Substitutions in a minibinder against RimP

The target was the bacterial ribosome maturation factor RimP.

Target sequence: MNDKLKNIVEPHLAEDHILLDAVEDPRGSYLRIIIDSENSITLDETTSLTKNLKGSAEFETMYPNGYRLEVSTPGLDNSLKFPFQYKKNINRRLKVAFIDNEMEKEFVGRLLAANDEIVEVASAKRSIKLTYEQITDAKVMVSFK

Starting binder sequence: SNPFSGTFSENIIEQILFLIRKLKIKKIYVITDKGEEIDLTDKTLDEIRNILQNNEDILIFIIIDKDGDEIIPVKGYDYQPIVRAWK

The predicted pose of the binder on its target:
Amino acid sequence: MNDKLKNIVEPHLAEDHILLDAVEDPRGSYLRIIIDSENSITLDETTSLTKNLKGSAEFETMYPNGYRLEVSTPGLDNSLKFPFQYKKNINRRLKVAFIDNEMEKEFVGRLLAANDEIVEVASAKRSIKLTYEQITDAKVMVSFK
Amino acid sequence: SNPFSGTFSENIIEQILFLIRKLKIKKIYVITDKGEEIDLTDKTLDEIRNILQNNEDILIFIIIDKDGDEIIPVKGYDYQPIVRAWK
């Protein structure tokens, strides 16, 4: 995450919104901001944030030669990071990578439960419970027919 | 799972129509699954609602407002990428 961009963006976020990522292209012409929330984020909220950033003195000072700004929520290909993101995806199929006995393992199953400490995922054959510390990556699986 | 059931959800349609009323719109268009671009700028809100409710072949729906900002809703998920272009 780019700390300069983070410091500009965070003051404009609503209290229930978090900054998941803030990326500046190495050449400084393309800015990508990803936000998330425990609640639903609307089109109006994302659009308003974008317009507020464009209108801010900080943005104009920091990027005087222009920029391309993209503001979005996480796509399906984004990894789950926080317990609230797991909670939003209960009953969906996950691909979870985790450490067990110093070995990286993978489990594919339906997310049955998530609280602030553990995640439970089940296949037709069995279930597992994992702490968030054990998890190295987790993504919602998309089914394409 | 992927809610790409072919049409936009009612929740997303309501949000799209809200923005179209709120913003000064320069252009509205869709790109179909065959790559055809269809201009909807002169359509009424009711016509846009019917188009979004009844057409499974719409791949992308784009709103461009007066400032040139692009708003691109996503079918069927609460997560909504928005792409903007500035100079």

All structures were predicted, and every statement about binding was computed from them rather than measured.

The first variant was p.Phe18Ile + p.Leu19Tyr + p.Gln80Asn. In binder helix 1, Phe18 had touched target Asp44, and Leu19 both Leu43 and Asp44; in strand 5, Gln80 had hydrogen-bonded to target Thr73 and the Leu43 backbone. With these substitutions in place, the binder was predicted to bind far worse. Tyr19 met target Leu43 and Thr47, Ile18 found no stable partner, and Asn80 bonded only to Thr73. The lost contacts around Leu43 and Asp44 probably mattered, though no single substitution could be blamed. The starting design remained the incumbent.

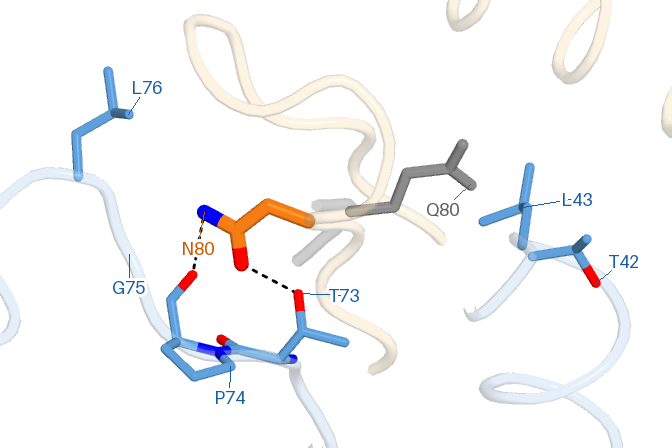
The p.Gln80Asn site, with the old side chain in gray, the new in orange, and target residues including Leu43 and Thr73 in blue. Here and below, any dashes link polar atoms that lie close in one sampled model; only those that persist from model to model count as bonds in the text.

Next came p.Leu19Met + p.Tyr77Trp + p.Ala85Val. Leu19 had rested on target Leu43 and Asp44, loop residue Tyr77 had lacked a lasting contact, and Ala85 in strand 5 had grazed target Arg68 and Leu69. Predicted affinity increased, making this variant the incumbent. Met19 added target Thr47, Trp77 reached Gly75 and Leu76, and Val85 contacted Thr50, Lys54 and Leu69, pairing backbones with the last. Broader nonpolar contact may have helped.

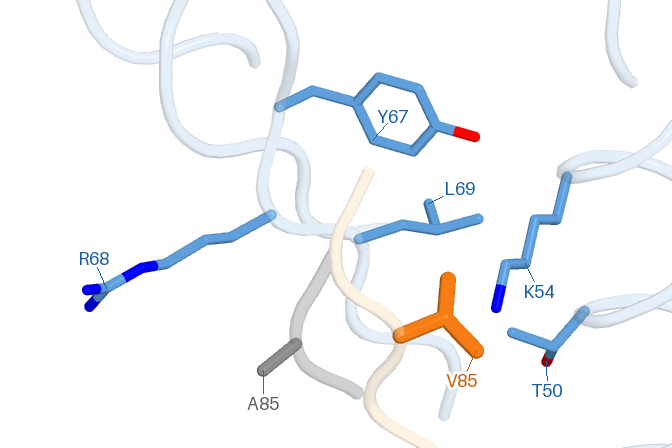
The p.Ala85Val site beside target Thr50, Lys54 and Leu69.

The reversion p.Val85Ala shortened the side chain lying against target Thr50, Lys54 and Leu69. Taken on its own, it appeared to favor binding in the model and was carried forward. Ala85 kept the backbone bond to target Leu69, while binder Trp77 traded Leu76 for Arg92 and Val142. Valine's bulk thus seemed unhelpful, and the earlier gain probably came from Met19, Trp77 or both.

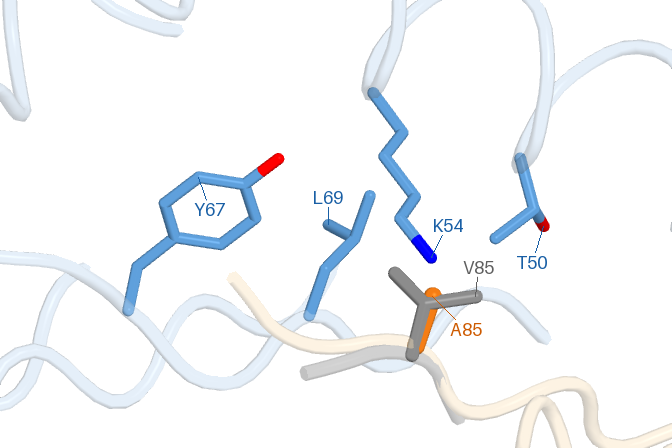
The p.Val85Ala site with target Thr50, Lys54 and Leu69.

In strand 4, p.Ile71Met replaced a residue touching target Leu43 and Thr47. With methionine there, the binder was expected to bind about equally well, and the incumbent stayed. Met71 touched the same pair, suggesting that either hydrophobic shape fitted.

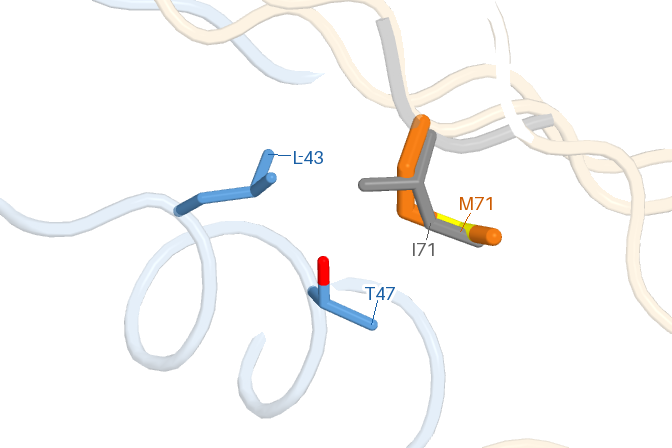
The p.Ile71Met site facing target Leu43 and Thr47.

In helix 1, p.Gln15Ile removed an amide that had lain against target Thr42 and hydrogen-bonded to the Leu43 backbone. Computed affinity decreased sharply, and Gln15 was kept. The variant could not be placed reliably on the target. Isoleucine's side chain cannot form hydrogen bonds, so an anchor had probably been lost.

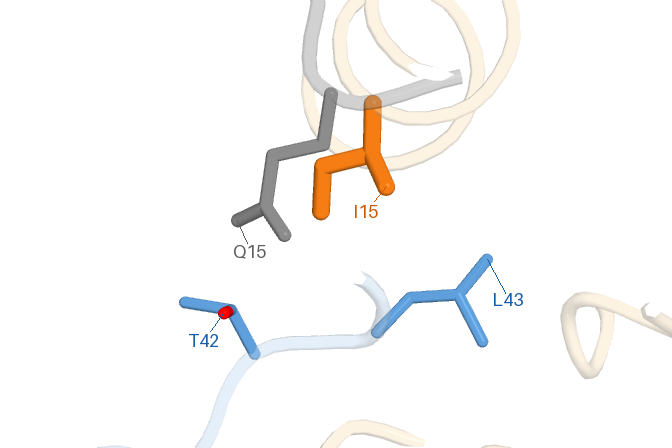
The p.Gln15Ile site near target Thr42 and Leu43.

The p.Arg84Lys variant altered a strand 5 residue that had packed and formed a salt bridge with target Glu70, close to the like-charged Arg68. Alone, it was predicted to disfavor binding and was dropped. Lys84 merely brushed target Leu69, and binder Tyr79 and Pro81 lost contacts with Leu43 and Thr46, respectively. Positive charge apparently did not suffice to hold this position against Glu70.

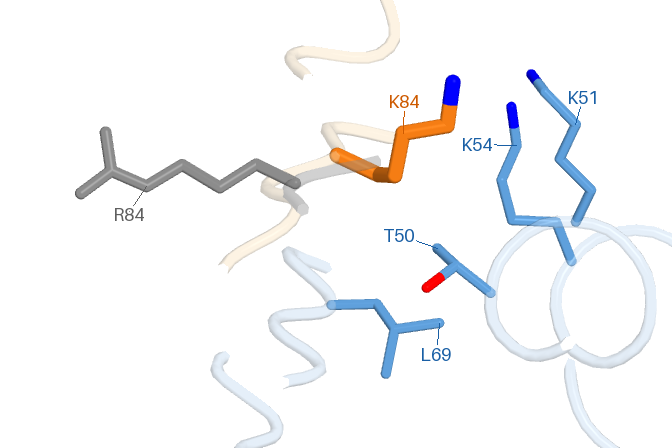
The p.Arg84Lys site near target Lys54 and Leu69, with the old binder laid onto the new pose.

In p.Asp78Ser + p.Pro81Val + p.Arg84Met, loop residue Asp78 had formed a salt bridge with target Arg92, and Arg84 with Glu70; Pro81 in strand 5 had touched target Leu43, Thr46 and Thr73. With all three in place, modelled binding was worse, and none was kept. Val81 contacted target Thr46, Thr47 and Thr50 and paired backbones with Val71, Ser78 made only glancing contacts, and Met84 lay on target Arg68. Leaving Glu70 and Arg92 may have contributed, but the effects could not be separated.

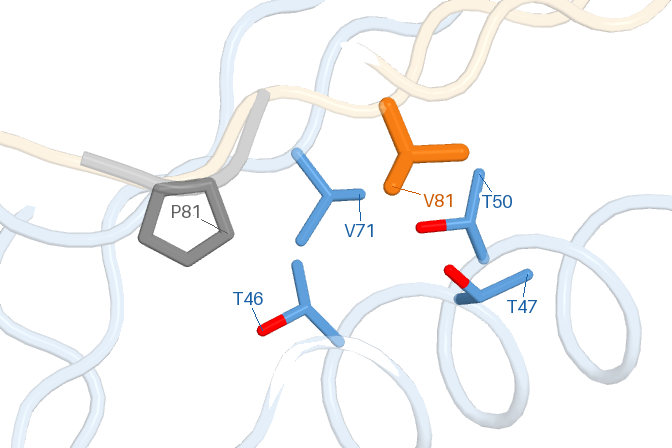
The p.Pro81Val site near target Thr46, Thr47, Thr50 and Val71, with the old binder laid onto the new pose.

The p.Asp78Pro substitution replaced only the loop's partner for target Arg92. Predicted affinity was roughly maintained, and the incumbent stood. Pro78 settled against target Leu76, so the salt bridge was perhaps dispensable or offset by nonpolar contact.

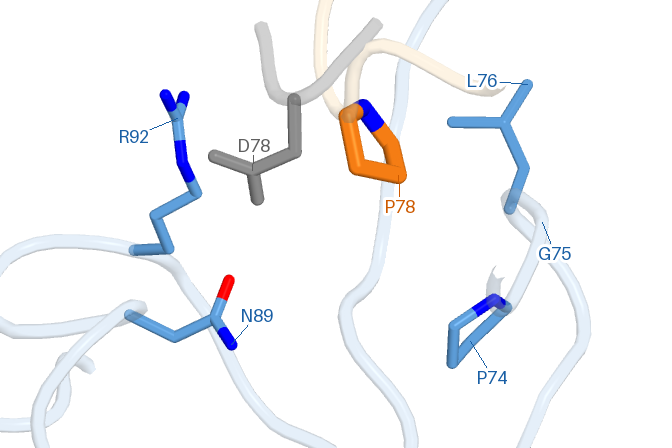
The p.Asp78Pro site with target Leu76 and Arg92.

With p.Gln80Tyr, a ring replaced a side chain that had hydrogen-bonded to the backbone of target Thr73 and touched Pro74. By itself, it appeared to weaken modelled binding and was set aside. Tyr80 still touched Pro74 but bonded to Thr73 only through its own backbone. Losing the amide's bond was a plausible cause, alongside lost contacts at binder Pro3 and Ile71.

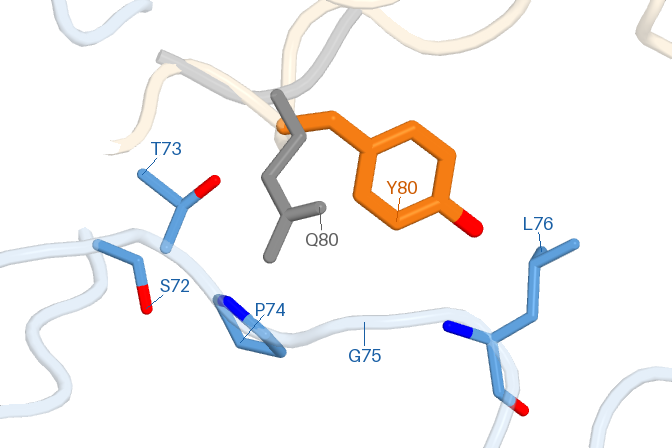
The p.Gln80Tyr site beside target Thr73 and Pro74.

The p.Gln15Met variant changed the helix residue that engaged target Thr42 and the Leu43 backbone. With it, the binder was predicted to bind far worse, so Gln15 stayed. No dependable binding arrangement emerged. Flexible methionine fared like branched isoleucine, pointing to a need for the polar amide.

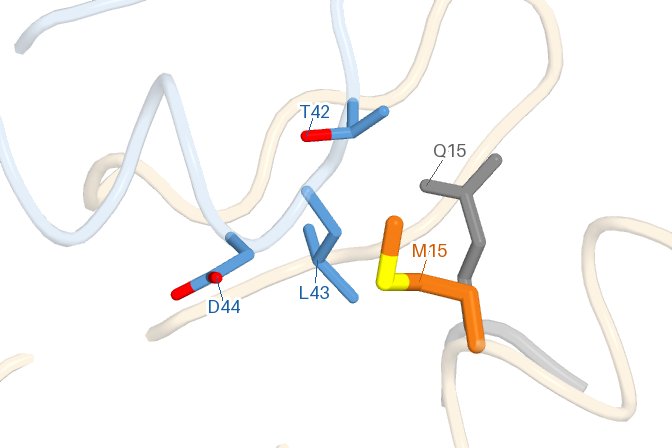
The p.Gln15Met variant laid onto the earlier design's pose, near target Thr42, Leu43 and Asp44.

In strand 5, p.Pro81Phe replaced the proline touching target Leu43, Thr46 and Thr73. Computed affinity increased, and this variant became the incumbent. Phe81 kept those partners, added target Ile41 and Thr42, and hydrogen-bonded through its backbone to Thr73. The larger ring probably covered more surface, while the backbone NH that proline lacks could have aided pairing.

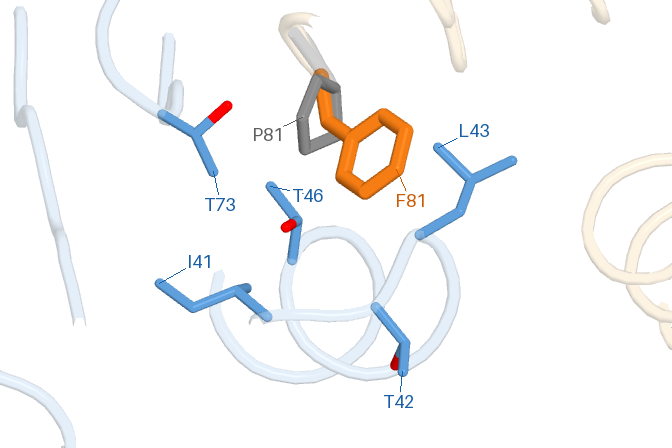
The p.Pro81Phe site among target Ile41, Thr42, Leu43, Thr46 and Thr73.

The next variant was p.Asp65Asn + p.Asp67Glu + p.Arg84Val. Asp65 in strand 3 had formed a salt bridge with target Lys51, loop residue Asp67 had skimmed Lys51 and Lys54, and Arg84 had paired with target Glu70. Taken together, the substitutions appeared neutral in the prediction and were not adopted. Asn65 and Glu67 had no persistent partners, and binder Asp69 lost its Lys51 bridge, but Val84 lay against target Arg68 and Glu70. Packing against Glu70 may therefore have mattered more than charge.

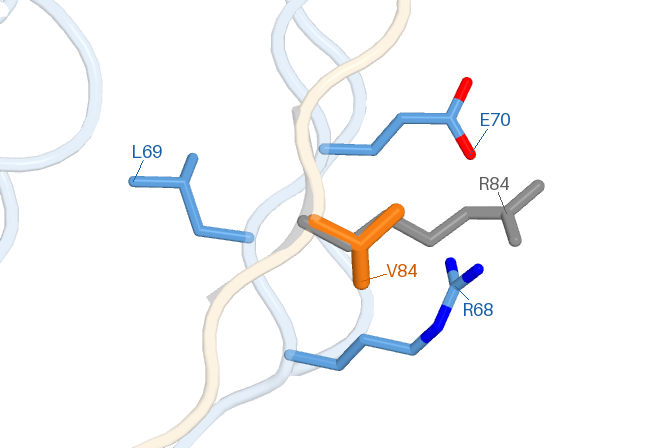
The p.Arg84Val site opposite target Arg68, Leu69 and Glu70.

At the C terminus, p.Lys87Arg replaced a residue that had formed a salt bridge with target Glu60 and both packed and paired backbones with Tyr67. With arginine in place, expected binding was about the same, and Lys87 stayed. Arg87 preserved these contacts and added a hydrogen bond to the target's Lys54 backbone, apparently of little net value.

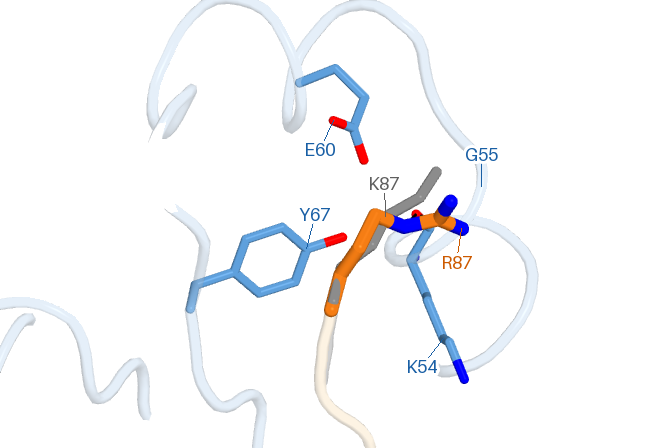
The p.Lys87Arg site with target Lys54, Glu60 and Tyr67.

In p.Pro3Tyr + p.Asp67Tyr + p.Val83Gln, loop residue Pro3 had touched target Leu76, Val142 and Phe144, and Asp67 had hardly reached the target. Val83 in strand 5 had covered target Thr46, Thr47 and Thr50 and paired backbones with Val71. Predicted affinity was essentially maintained, as was the incumbent. Gln83 added hydrogen bonds to Thr46 and Thr47, Tyr3 exchanged Phe144 for a backbone bond with target Ser143, and the new Tyr67 stayed peripheral. Packing lost at binder Phe4, Phe81 and Ile82 may have cancelled any gain.

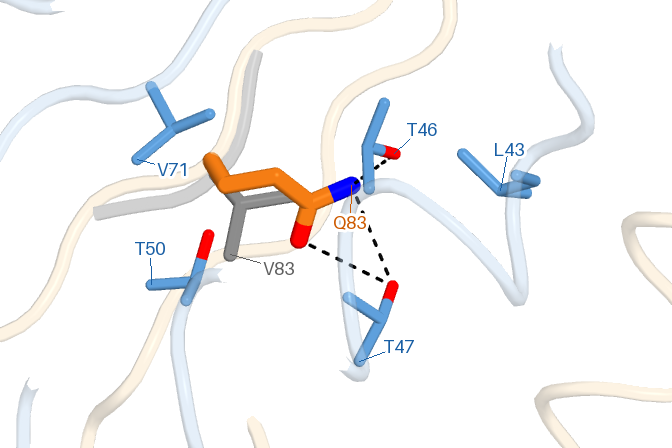
The p.Val83Gln site against target Thr46, Thr47, Thr50 and Val71.

In helix 1, p.Met19Ile shortened a side chain spanning target Leu43, Asp44 and Thr47. On its own, it was computed to be about neutral and was not retained. Ile19 lost Thr47, while binder Leu23 gained target Lys51, possibly in compensation.

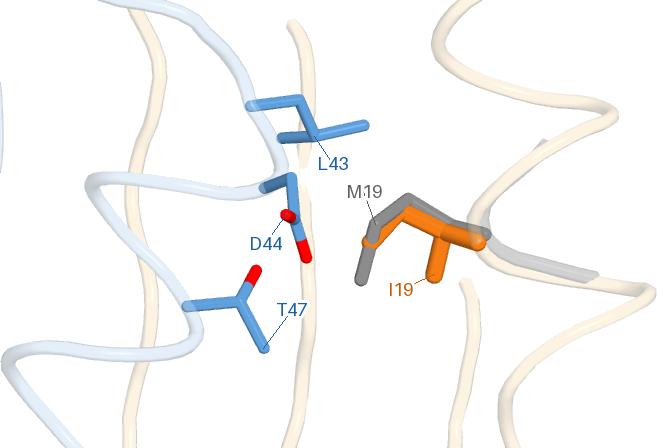
The p.Met19Ile site facing target Leu43, Asp44 and Thr47.

In p.Asn2Asp + p.Met19Gln + p.Trp77Tyr, loop residue Asn2 had paired backbones with target Ser143 and touched Phe144. Met19 had contacted target Leu43, Asp44 and Thr47, and Trp77 had covered Leu76, Arg92, Val140 and Val142. With these changes, the binder was predicted to bind much as before, and the incumbent held. Asp2 nearly lost contact, Gln19 hydrogen-bonded to Asp44 and Thr47, and Tyr77 kept tryptophan's partners, suggesting that either ring could serve.

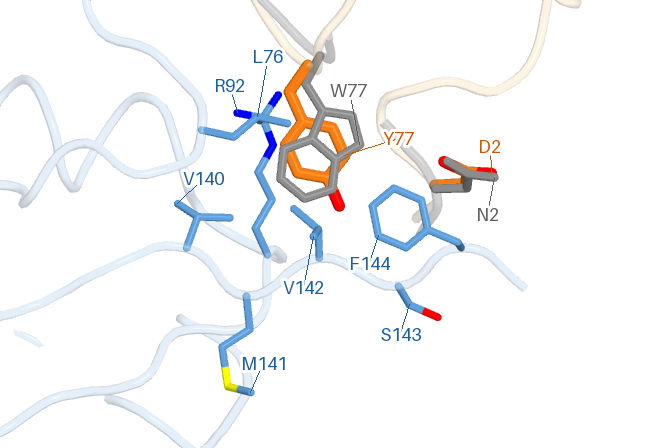
The p.Trp77Tyr and p.Asn2Asp sites near target Leu76, Arg92 and Val140 through Phe144.

The p.Phe4Tyr variant added a hydroxyl to a ring in the N-terminal loop that rested on target Leu76 and Phe144. Modelled affinity was about unchanged, and Phe4 remained. Tyr4 made the same contacts, so the ring probably did the work.

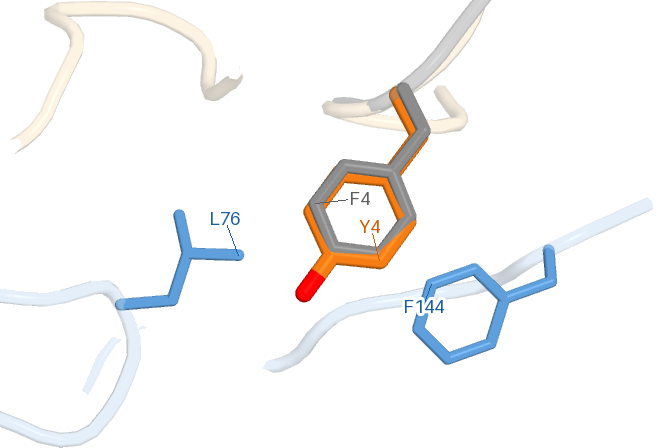
The p.Phe4Tyr site beside target Leu76 and Phe144.

The p.Gln80Val substitution replaced the glutamine bonded to the backbone of target Thr73 and lying on Pro74 and Gly75. Taken alone, it was predicted to disfavor binding and was discarded. Val80 kept the packing without the bond, and binder Pro3 lost target Phe144. As with tyrosine and asparagine, the side chain made no bond to target backbone, a likely shared weakness.

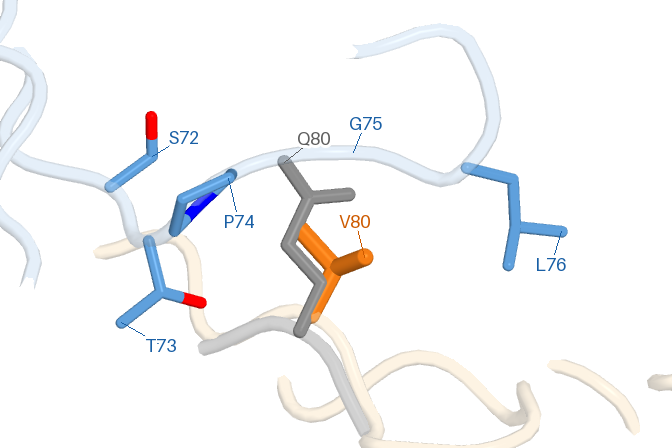
The p.Gln80Val site with target Thr73, Pro74 and Gly75.

The best design overall carried p.Leu19Met + p.Tyr77Trp + p.Pro81Phe and was predicted to bind far better than the start, with a confidently modelled interface.

Final binder sequence: SNPFSGTFSENIIEQILFMIRKLKIKKIYVITDKGEEIDLTDKTLDEIRNILQNNEDILIFIIIDKDGDEIIPVKGWDYQFIVRAWK

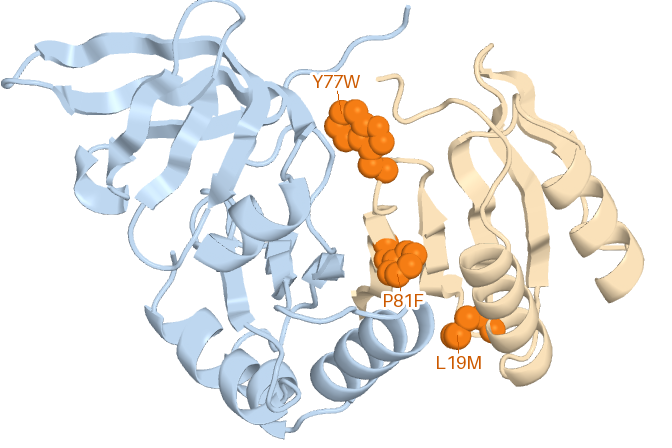
The final complex, with the target in pale blue, the binder in pale orange, and side chains differing from the start as orange spheres.

The predictions favored a binder strand paired along target Tyr67 to Thr73, with phenylalanine at binder position 81, small alanine at 85, and a residue at 84 that stayed against target Glu70. They also favored glutamines at 15 and 80, whose amides reached the backbone of target Leu43 and Thr73. Aromatic rings at binder positions 4 and 77 suited the patch around target Leu76, Val142 and Phe144, and medium-sized side chains at 19 and 71 suited target Leu43 and Thr47. The changes to avoid were hydrophobic replacements of either glutamine, lysine at 84 and valine at 85. Variants that altered the salt bridges to target Lys51, or added hydrogen bonds at binder positions 83 and 87, made little predicted difference.